# Nanobody design against a Paenibacillus DUF2004 domain-containing protein

Target: MTLFEELVNLLGNNVEIATIEGTEKLFQAFVEKYPVTRWGRIDWGVLKEKYETASIEGAAEIIDTKLKNSRLQKVNVLWNYSDAPSVQVELDQVINFIDDFITVGSDTWIVGLDFSFVIEFFHEGEITLGFLSL

Starting nanobody (numbered sequentially, not by an antibody scheme): QVQLAESGGGLVQPGGSLRLSCSASGGIFILLAMGWYRQAPGKQRELVASISAGTDGDTNYADSVKGRFTISRDNVEKRVYLEMNNLKPEDTAVYYCNAFGYGGEYWGQGTQVTVSS

Computed backbone of the complex, before any changes:
Amino acid sequence: MTLFEELVNLLGNNVEIATIEGTEKLFQAFVEKYPVTRWGRIDWGVLKEKYETASIEGAAEIIDTKLKNSRLQKVNVLWNYSDAPSVQVELDQVINFIDDFITVGSDTWIVGLDFSFVIEFFHEGEITLGFLSL
Amino acid sequence: QVQLAESGGGLVQPGGSLRLSCSASGGIFILLAMGWYRQAPGKQRELVASISAGTDGDTNYADSVKGRFTISRDNVEKRVYLEMNNLKPEDTAVYYCNAFGYGGEYWGQGTQVTVSS
């Protein structure tokens, strides 16, 4: 059983799994909102509001500060892993099971449905949160 | 793991044209920077052209090929192309598809281009 399949089993009815086509369209929309560098990483230098941390606890604190009263909102989770379709899930579920989410692929992006924010878990352990002015 | 496969090489006369194609699998293609390198016998591998990740695709070219070669990418078909025009004998080399992204750098096996009368 893959780590993606284990995550889906863990979440049960709390997760909606995208199609492969839907996942590709979601990546397209993502890079249109969050420009990437020539190396395929979000170009953090062009975002006017961003925060960095090295710990999950730090990330949760920033989430609670910037997104307060919003943990029940749905988010899309994208993985840098071609065999893992994106999933839609409540942000609270992602925070509560973050270790299970970030192990599915080398890098993980948690994106608001309106693309107003992104949380990146980079494969070297850096965590970056970015916010767009909508 | 990203896997790259080149095609379209061959023998062509000076002044002729070729179009190289590279298919990519195993990665998130829109997050890959793509490029073409070449290596002639006895020389080091050199950059020919590159195109950035994402949808806007900024390009870069070696001075020796500017105005003659065009790199492009197709994010739907997950391919990168090198359109080579006005070919010269000094363009003779093995051409390698290259990808750079999360997890590192990836190379194809190469395709031979020979420009000779």

All structures and binding effects here come from computation, not measurement.

## CDR3 and CDR1 around the target's Trp39 and Phe27

Step 1. The Gly101Val + Tyr102Glu change is predicted to hurt binding relative to the starting nanobody, the initial working design. Binder Tyr102 lies against target Gly40, Arg41, Asp107, Trp109 and Phe122 and hydrogen-bonds to Glu120. Glutamate contacts only target His123, while valine, like glycine, just grazes Trp39. Losing the broad aromatic surface is the likelier cause.

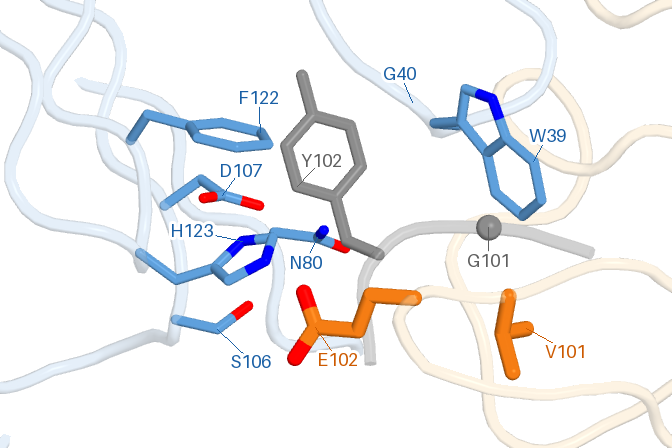
Gly101Val + Tyr102Glu near target Trp39, Phe122 and His123, with old side chains gray, new ones orange and target residues blue. The close-ups each come from a single predicted structure, whose polar contacts are dashed; only those that persist from model to model count as bonds in the text.

Step 2. Phe100Ser + Tyr102Phe is expected to weaken binding greatly. No reliable pose emerges. The pair removes both the ring that meets target Trp39 and the tyrosine hydroxyl, and their effects cannot be separated.

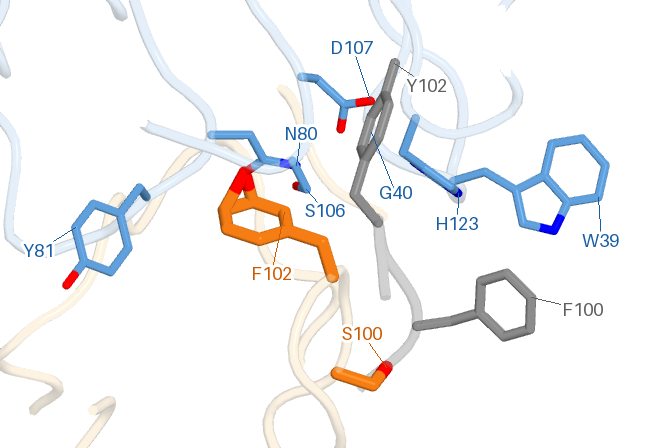
Phe100Ser + Tyr102Phe near target Trp39, Gly40 and Asp107.

Step 3. Incorporating Ile28Pro + Gly103Arg is predicted to reduce affinity sharply, leaving the pose uncertain. Ile28 in CDR1 rests on target Phe27 and Ser82, whereas Gly103 has no stable contact. Proline restricts the backbone and replacing glycine removes flexibility, so either loop could be distorted.

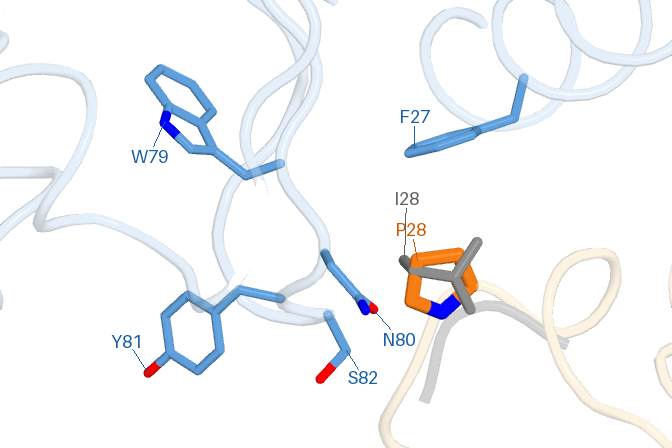
Ile28Pro near target Phe27, Tyr81 and Ser82.

Step 4. After Phe100Gly + Tyr102Phe, computed affinity decreases from that of the working design. Gly100 loses hold of target Trp39. Phe102 contacts target Trp39, Phe122 and His123 but cannot form the Glu120 hydrogen bond, so one ring apparently does not replace the original two.

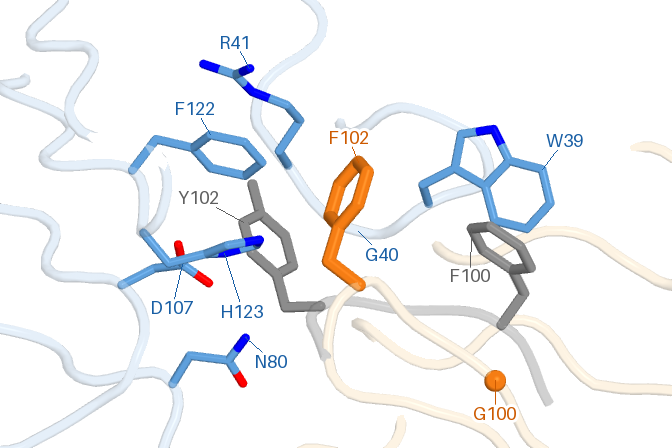
Phe100Gly + Tyr102Phe near target Trp39, Phe122 and His123.

Step 5. The Leu31Phe + Phe100Lys variant has much lower predicted affinity. It yields no dependable pose. Binder Leu31 sits against target Phe27 and Trp109, where a ring may be too bulky, and lysine puts a charge in place of Trp39's aromatic partner.

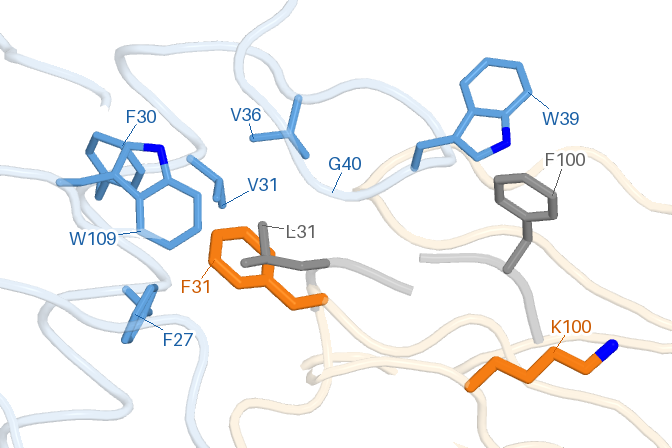
Leu31Phe + Phe100Lys near target Phe27, Trp39 and Trp109.

## The target's Gln28–Glu32 helix face and Arg38 loop

Step 6. The Ile30Met + Thr55Val change hurts modelled binding. Met30 keeps isoleucine's contacts with target Gln28 and Val31 and adds Phe27. In CDR2, Val55 settles against target Gln28 and Glu32, which threonine only brushes. These added contacts do not explain the decline.

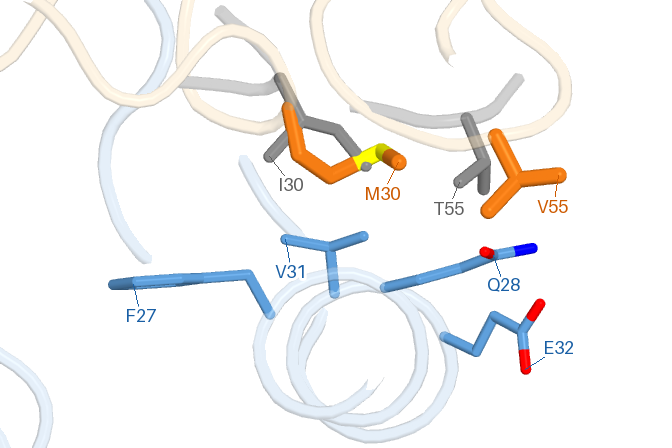
Ile30Met + Thr55Val near target Phe27, Gln28, Val31 and Glu32.

Step 7. Ala33Glu + Ala53Trp is expected to weaken binding severely. The complex cannot be placed with confidence. Both binder alanines lightly touch target Arg38, and Ala53 also skims Val36, Thr37 and Gly40, so tryptophan may not fit there.

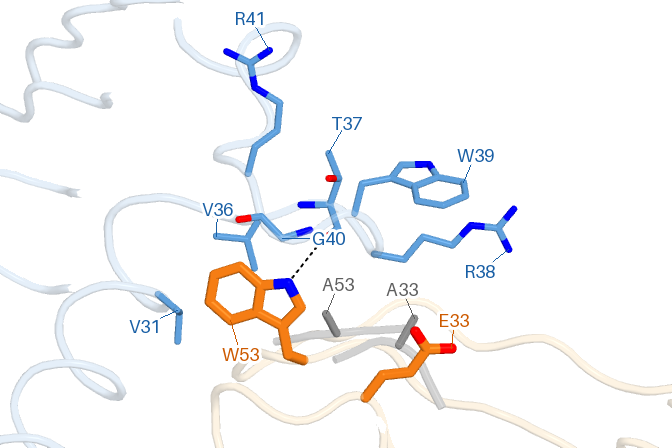
Ala33Glu + Ala53Trp near target Val36, Thr37, Arg38 and Gly40.

## CDR3 beside the target's Trp39

Step 8. Incorporating Phe100Tyr + Tyr102Phe is predicted to reduce affinity greatly. Both rings remain and a hydroxyl merely changes position, yet no convincing pose results. Tyr102's hydrogen bond to target Glu120 may matter, though that alone cannot explain why this fares worse than step 4.

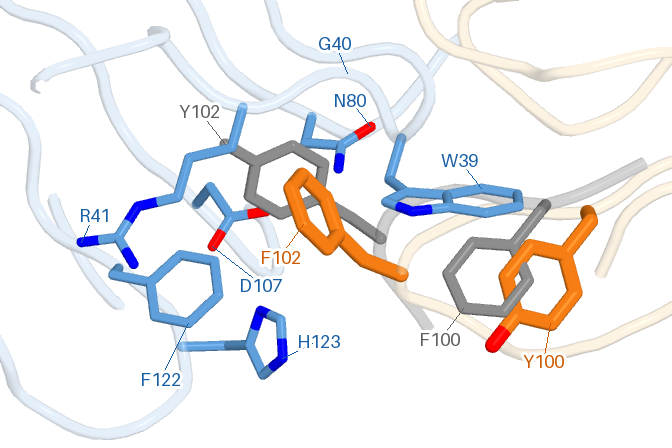
Phe100Tyr + Tyr102Phe near target Trp39, Arg41 and Phe122.

## CDR2 and its neighbors along the helix and Arg38 loop

Step 9. With Thr55Leu + Asp58Lys, predicted affinity increases over the working design. Leucine reaches target Val31 and Glu32, turning threonine's glancing touch into nonpolar packing. Neither residue at binder position 58 makes a lasting contact, though the charge reversal could suit this acidic target. Both mutations enter the working design.

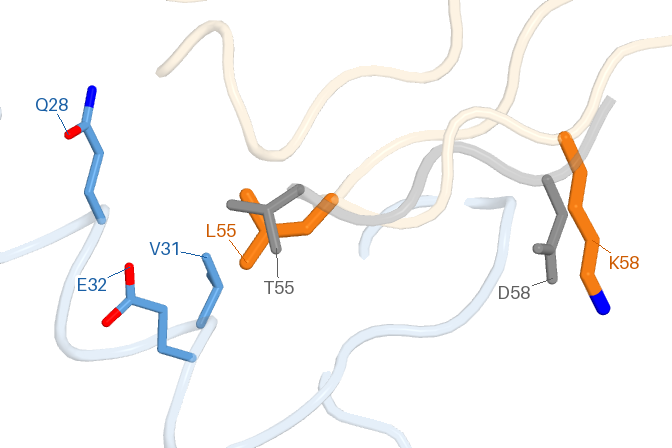
Thr55Leu + Asp58Lys, with target Gln28, Val31 and Glu32.

Step 10. The Leu55Thr + Tyr102Gly variant has lower computed affinity. Threonine gives up the helix packing, and glycine loses tyrosine's broad contacts and its hydrogen bonds to target Glu120 and the Ile42 backbone. Binder Ser52 and Ala53 also lose their grip on target Arg38, suggesting a wider loosening.

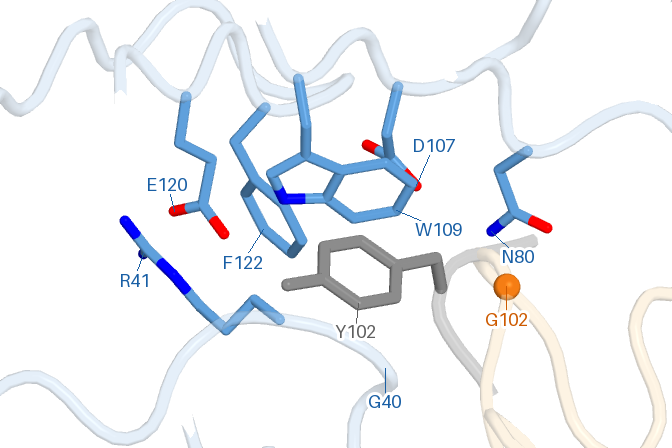
Tyr102Gly near target Arg41, Trp109, Glu120 and Phe122.

Step 11. The Leu31Val + Ala33Glu change is predicted to hurt binding badly. The pose is unresolved. Valine may fall short of target Trp109, which leucine reaches, while glutamate adds bulk and charge beside Arg38 and Trp39.

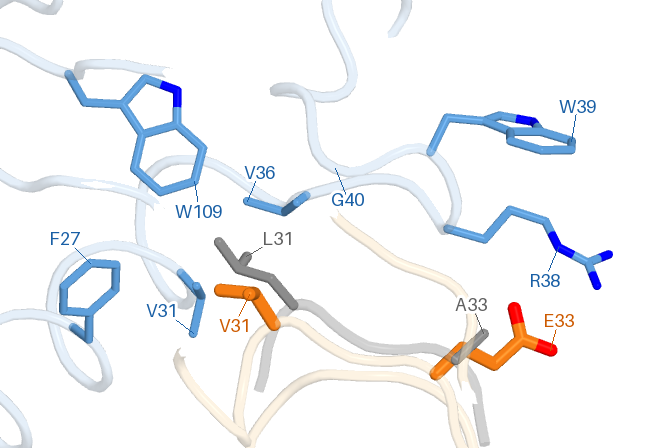
Leu31Val + Ala33Glu near target Arg38, Trp39 and Trp109.

Step 12. Gly27Gln + Ala33Glu is expected to weaken binding. Gln27 only skims target Asn80 and Ser82, while Glu33 forms a salt bridge with target Arg38. However, binder Ser52 loses its packing and Ala53 its backbone hydrogen bond with that arginine, and Ile28 leaves target Ser82. These losses may outweigh the bridge and a few new contacts nearby.

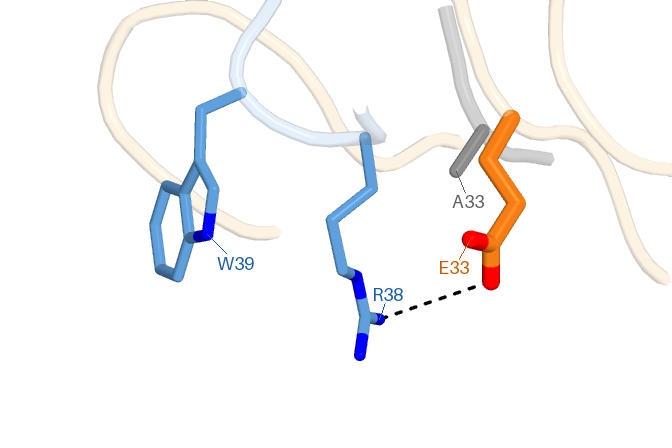
Ala33Glu beside target Arg38 and Trp39.

## CDR1 at the target's Ser82–Pro85 loop

Step 13. Incorporating Gly26Asn + Gly27Tyr is predicted to boost affinity. Gly27 barely reaches target Ser82, but tyrosine spreads across Ile20, Thr23, Asp83, Ala84 and Pro85 and makes a backbone hydrogen bond with Ser82. Asn26 trades glycine's hydrogen bond to that serine for packing. The ring's new surface plausibly drives the gain, even though binder Tyr102 loses contact with target Ile42, Asp107 and Trp109. Both mutations are kept.

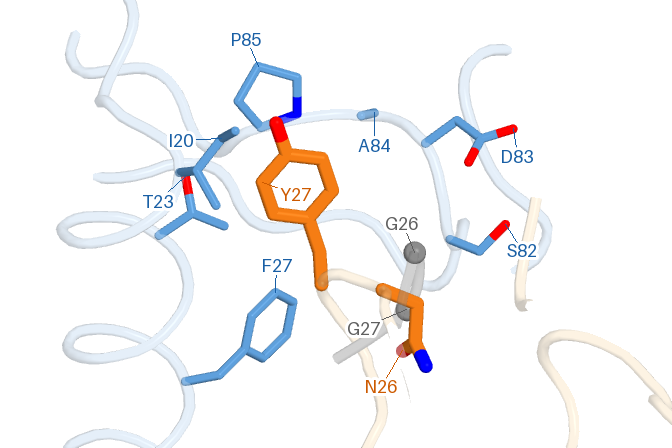
Gly26Asn + Gly27Tyr near target Ile20, Thr23, Ser82 and Pro85, with the old binder laid onto the new pose.

## The helix face and the target's Arg38–Gly40 stretch

Step 14. Following Leu55Trp + Gly101Met, modelled affinity falls far below the working design's. Trp55 keeps leucine's partners and adds packing and a hydrogen bond at target Gln28, while Met101 reaches target Asn80. But binder Tyr27 shifts and loses its Ser82 hydrogen bond, and Ile28 and Leu31 lose target Asn80 and Gly40, respectively. The added bulk may displace CDR1.

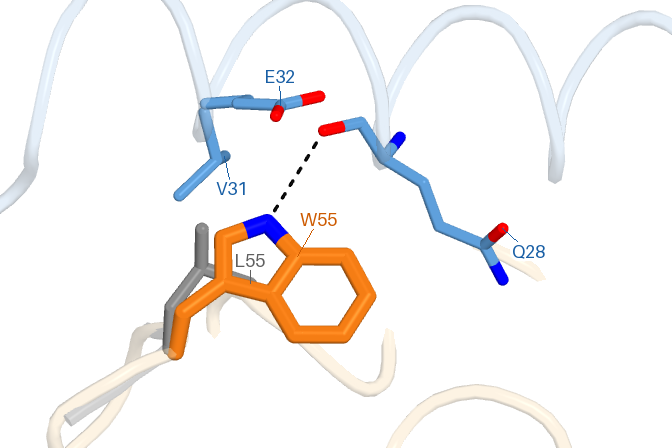
Leu55Trp near target Gln28, Val31 and Glu32.

Step 15. The Ala33Glu + Leu55Phe variant has higher predicted affinity. Where alanine hardly touches, Glu33 packs against target Arg38 and Trp39, with a salt bridge to the first and a hydrogen bond to the second. Phe55 retains target Val31 and Glu32. Binder Ser52 again leaves Arg38, but unlike in step 12, Ala53 keeps its hydrogen bond, so glutamate's value seems to depend on its surroundings. Both mutations join the working design.

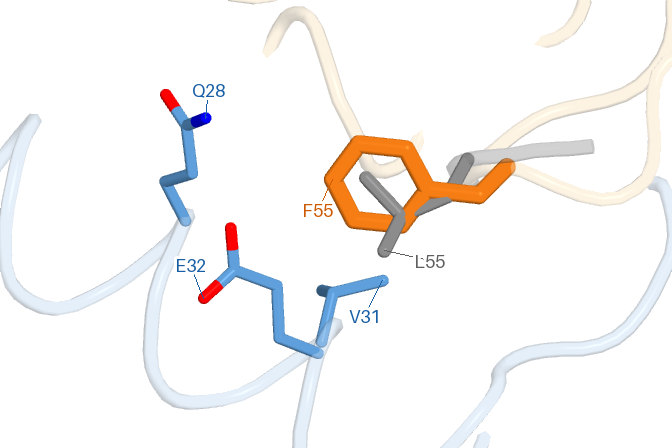
Leu55Phe near target Gln28, Val31 and Glu32.

Step 16. The Ile28Gly + Tyr102Leu change is predicted to hurt binding greatly. No trustworthy pose remains. Glycine removes the side chain resting on target Phe27, Asn80, Tyr81 and Ser82, and leucine replaces the ring that now covers target Trp39, Gly40, Arg41, Phe122 and His123. Two anchors are probably weakened at once.

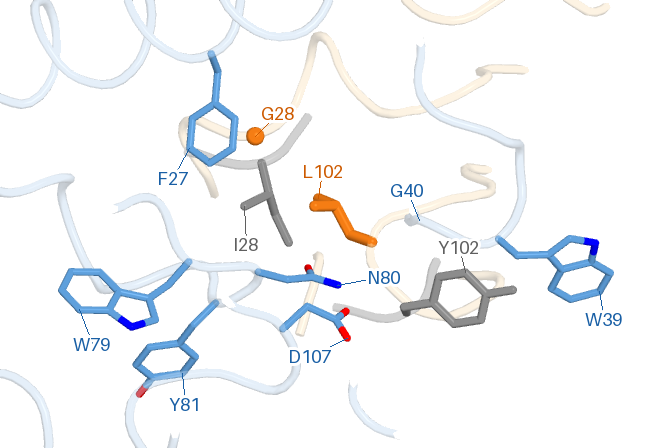
Ile28Gly + Tyr102Leu near target Phe27, Trp39, Gly40 and Tyr81.

## What this target wants

The best design comes from step 15 and carries Gly26Asn + Gly27Tyr + Ala33Glu + Thr55Phe + Asp58Lys. It has a confidently modelled interface and is predicted to bind far better than the start.

Final sequence: QVQLAESGGGLVQPGGSLRLSCSASNYIFILLEMGWYRQAPGKQRELVASISAGFDGKTNYADSVKGRFTISRDNVEKRVYLEMNNLKPEDTAVYYCNAFGYGGEYWGQGTQVTVSS

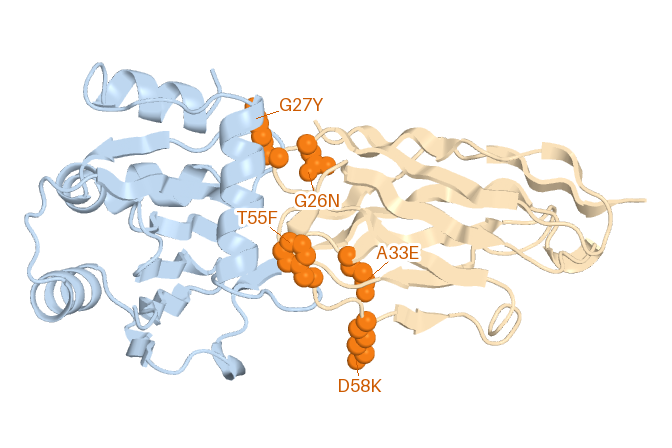
The final complex, with the target pale blue, the binder pale orange and side chains that differ from the start as orange spheres.

Mutations always came in pairs, so single-position preferences are inferences. In CDR1, the predictions favor tyrosine at 27 against the target's Ile20, Thr23 and Ser82–Pro85 loop, with Asn26 alongside. They favor keeping aliphatic Ile28, Ile30 and Leu31 around target Phe27. In CDR3, they favor Phe100 on target Trp39 and Tyr102 across Trp39–Arg41, Phe122 and His123; every variant replacing either is predicted to bind worse.

In CDR2, the predictions favor leucine or phenylalanine at 55 on target Val31 and Glu32, and a small residue at 53, whose backbone bonds to target Arg38. Binder Glu33 can pair with that arginine, but appears useful only when neighboring contacts survive. Framework Lys78 keeps a salt bridge to target Glu24 and was never varied.

The predictions argue against shrinking the binder's nonpolar anchors, putting proline at 28, or adding large side chains at 53 or 101 or tryptophan at 55. Extra contacts are a poor trade when they unsettle the loops that already hold the target.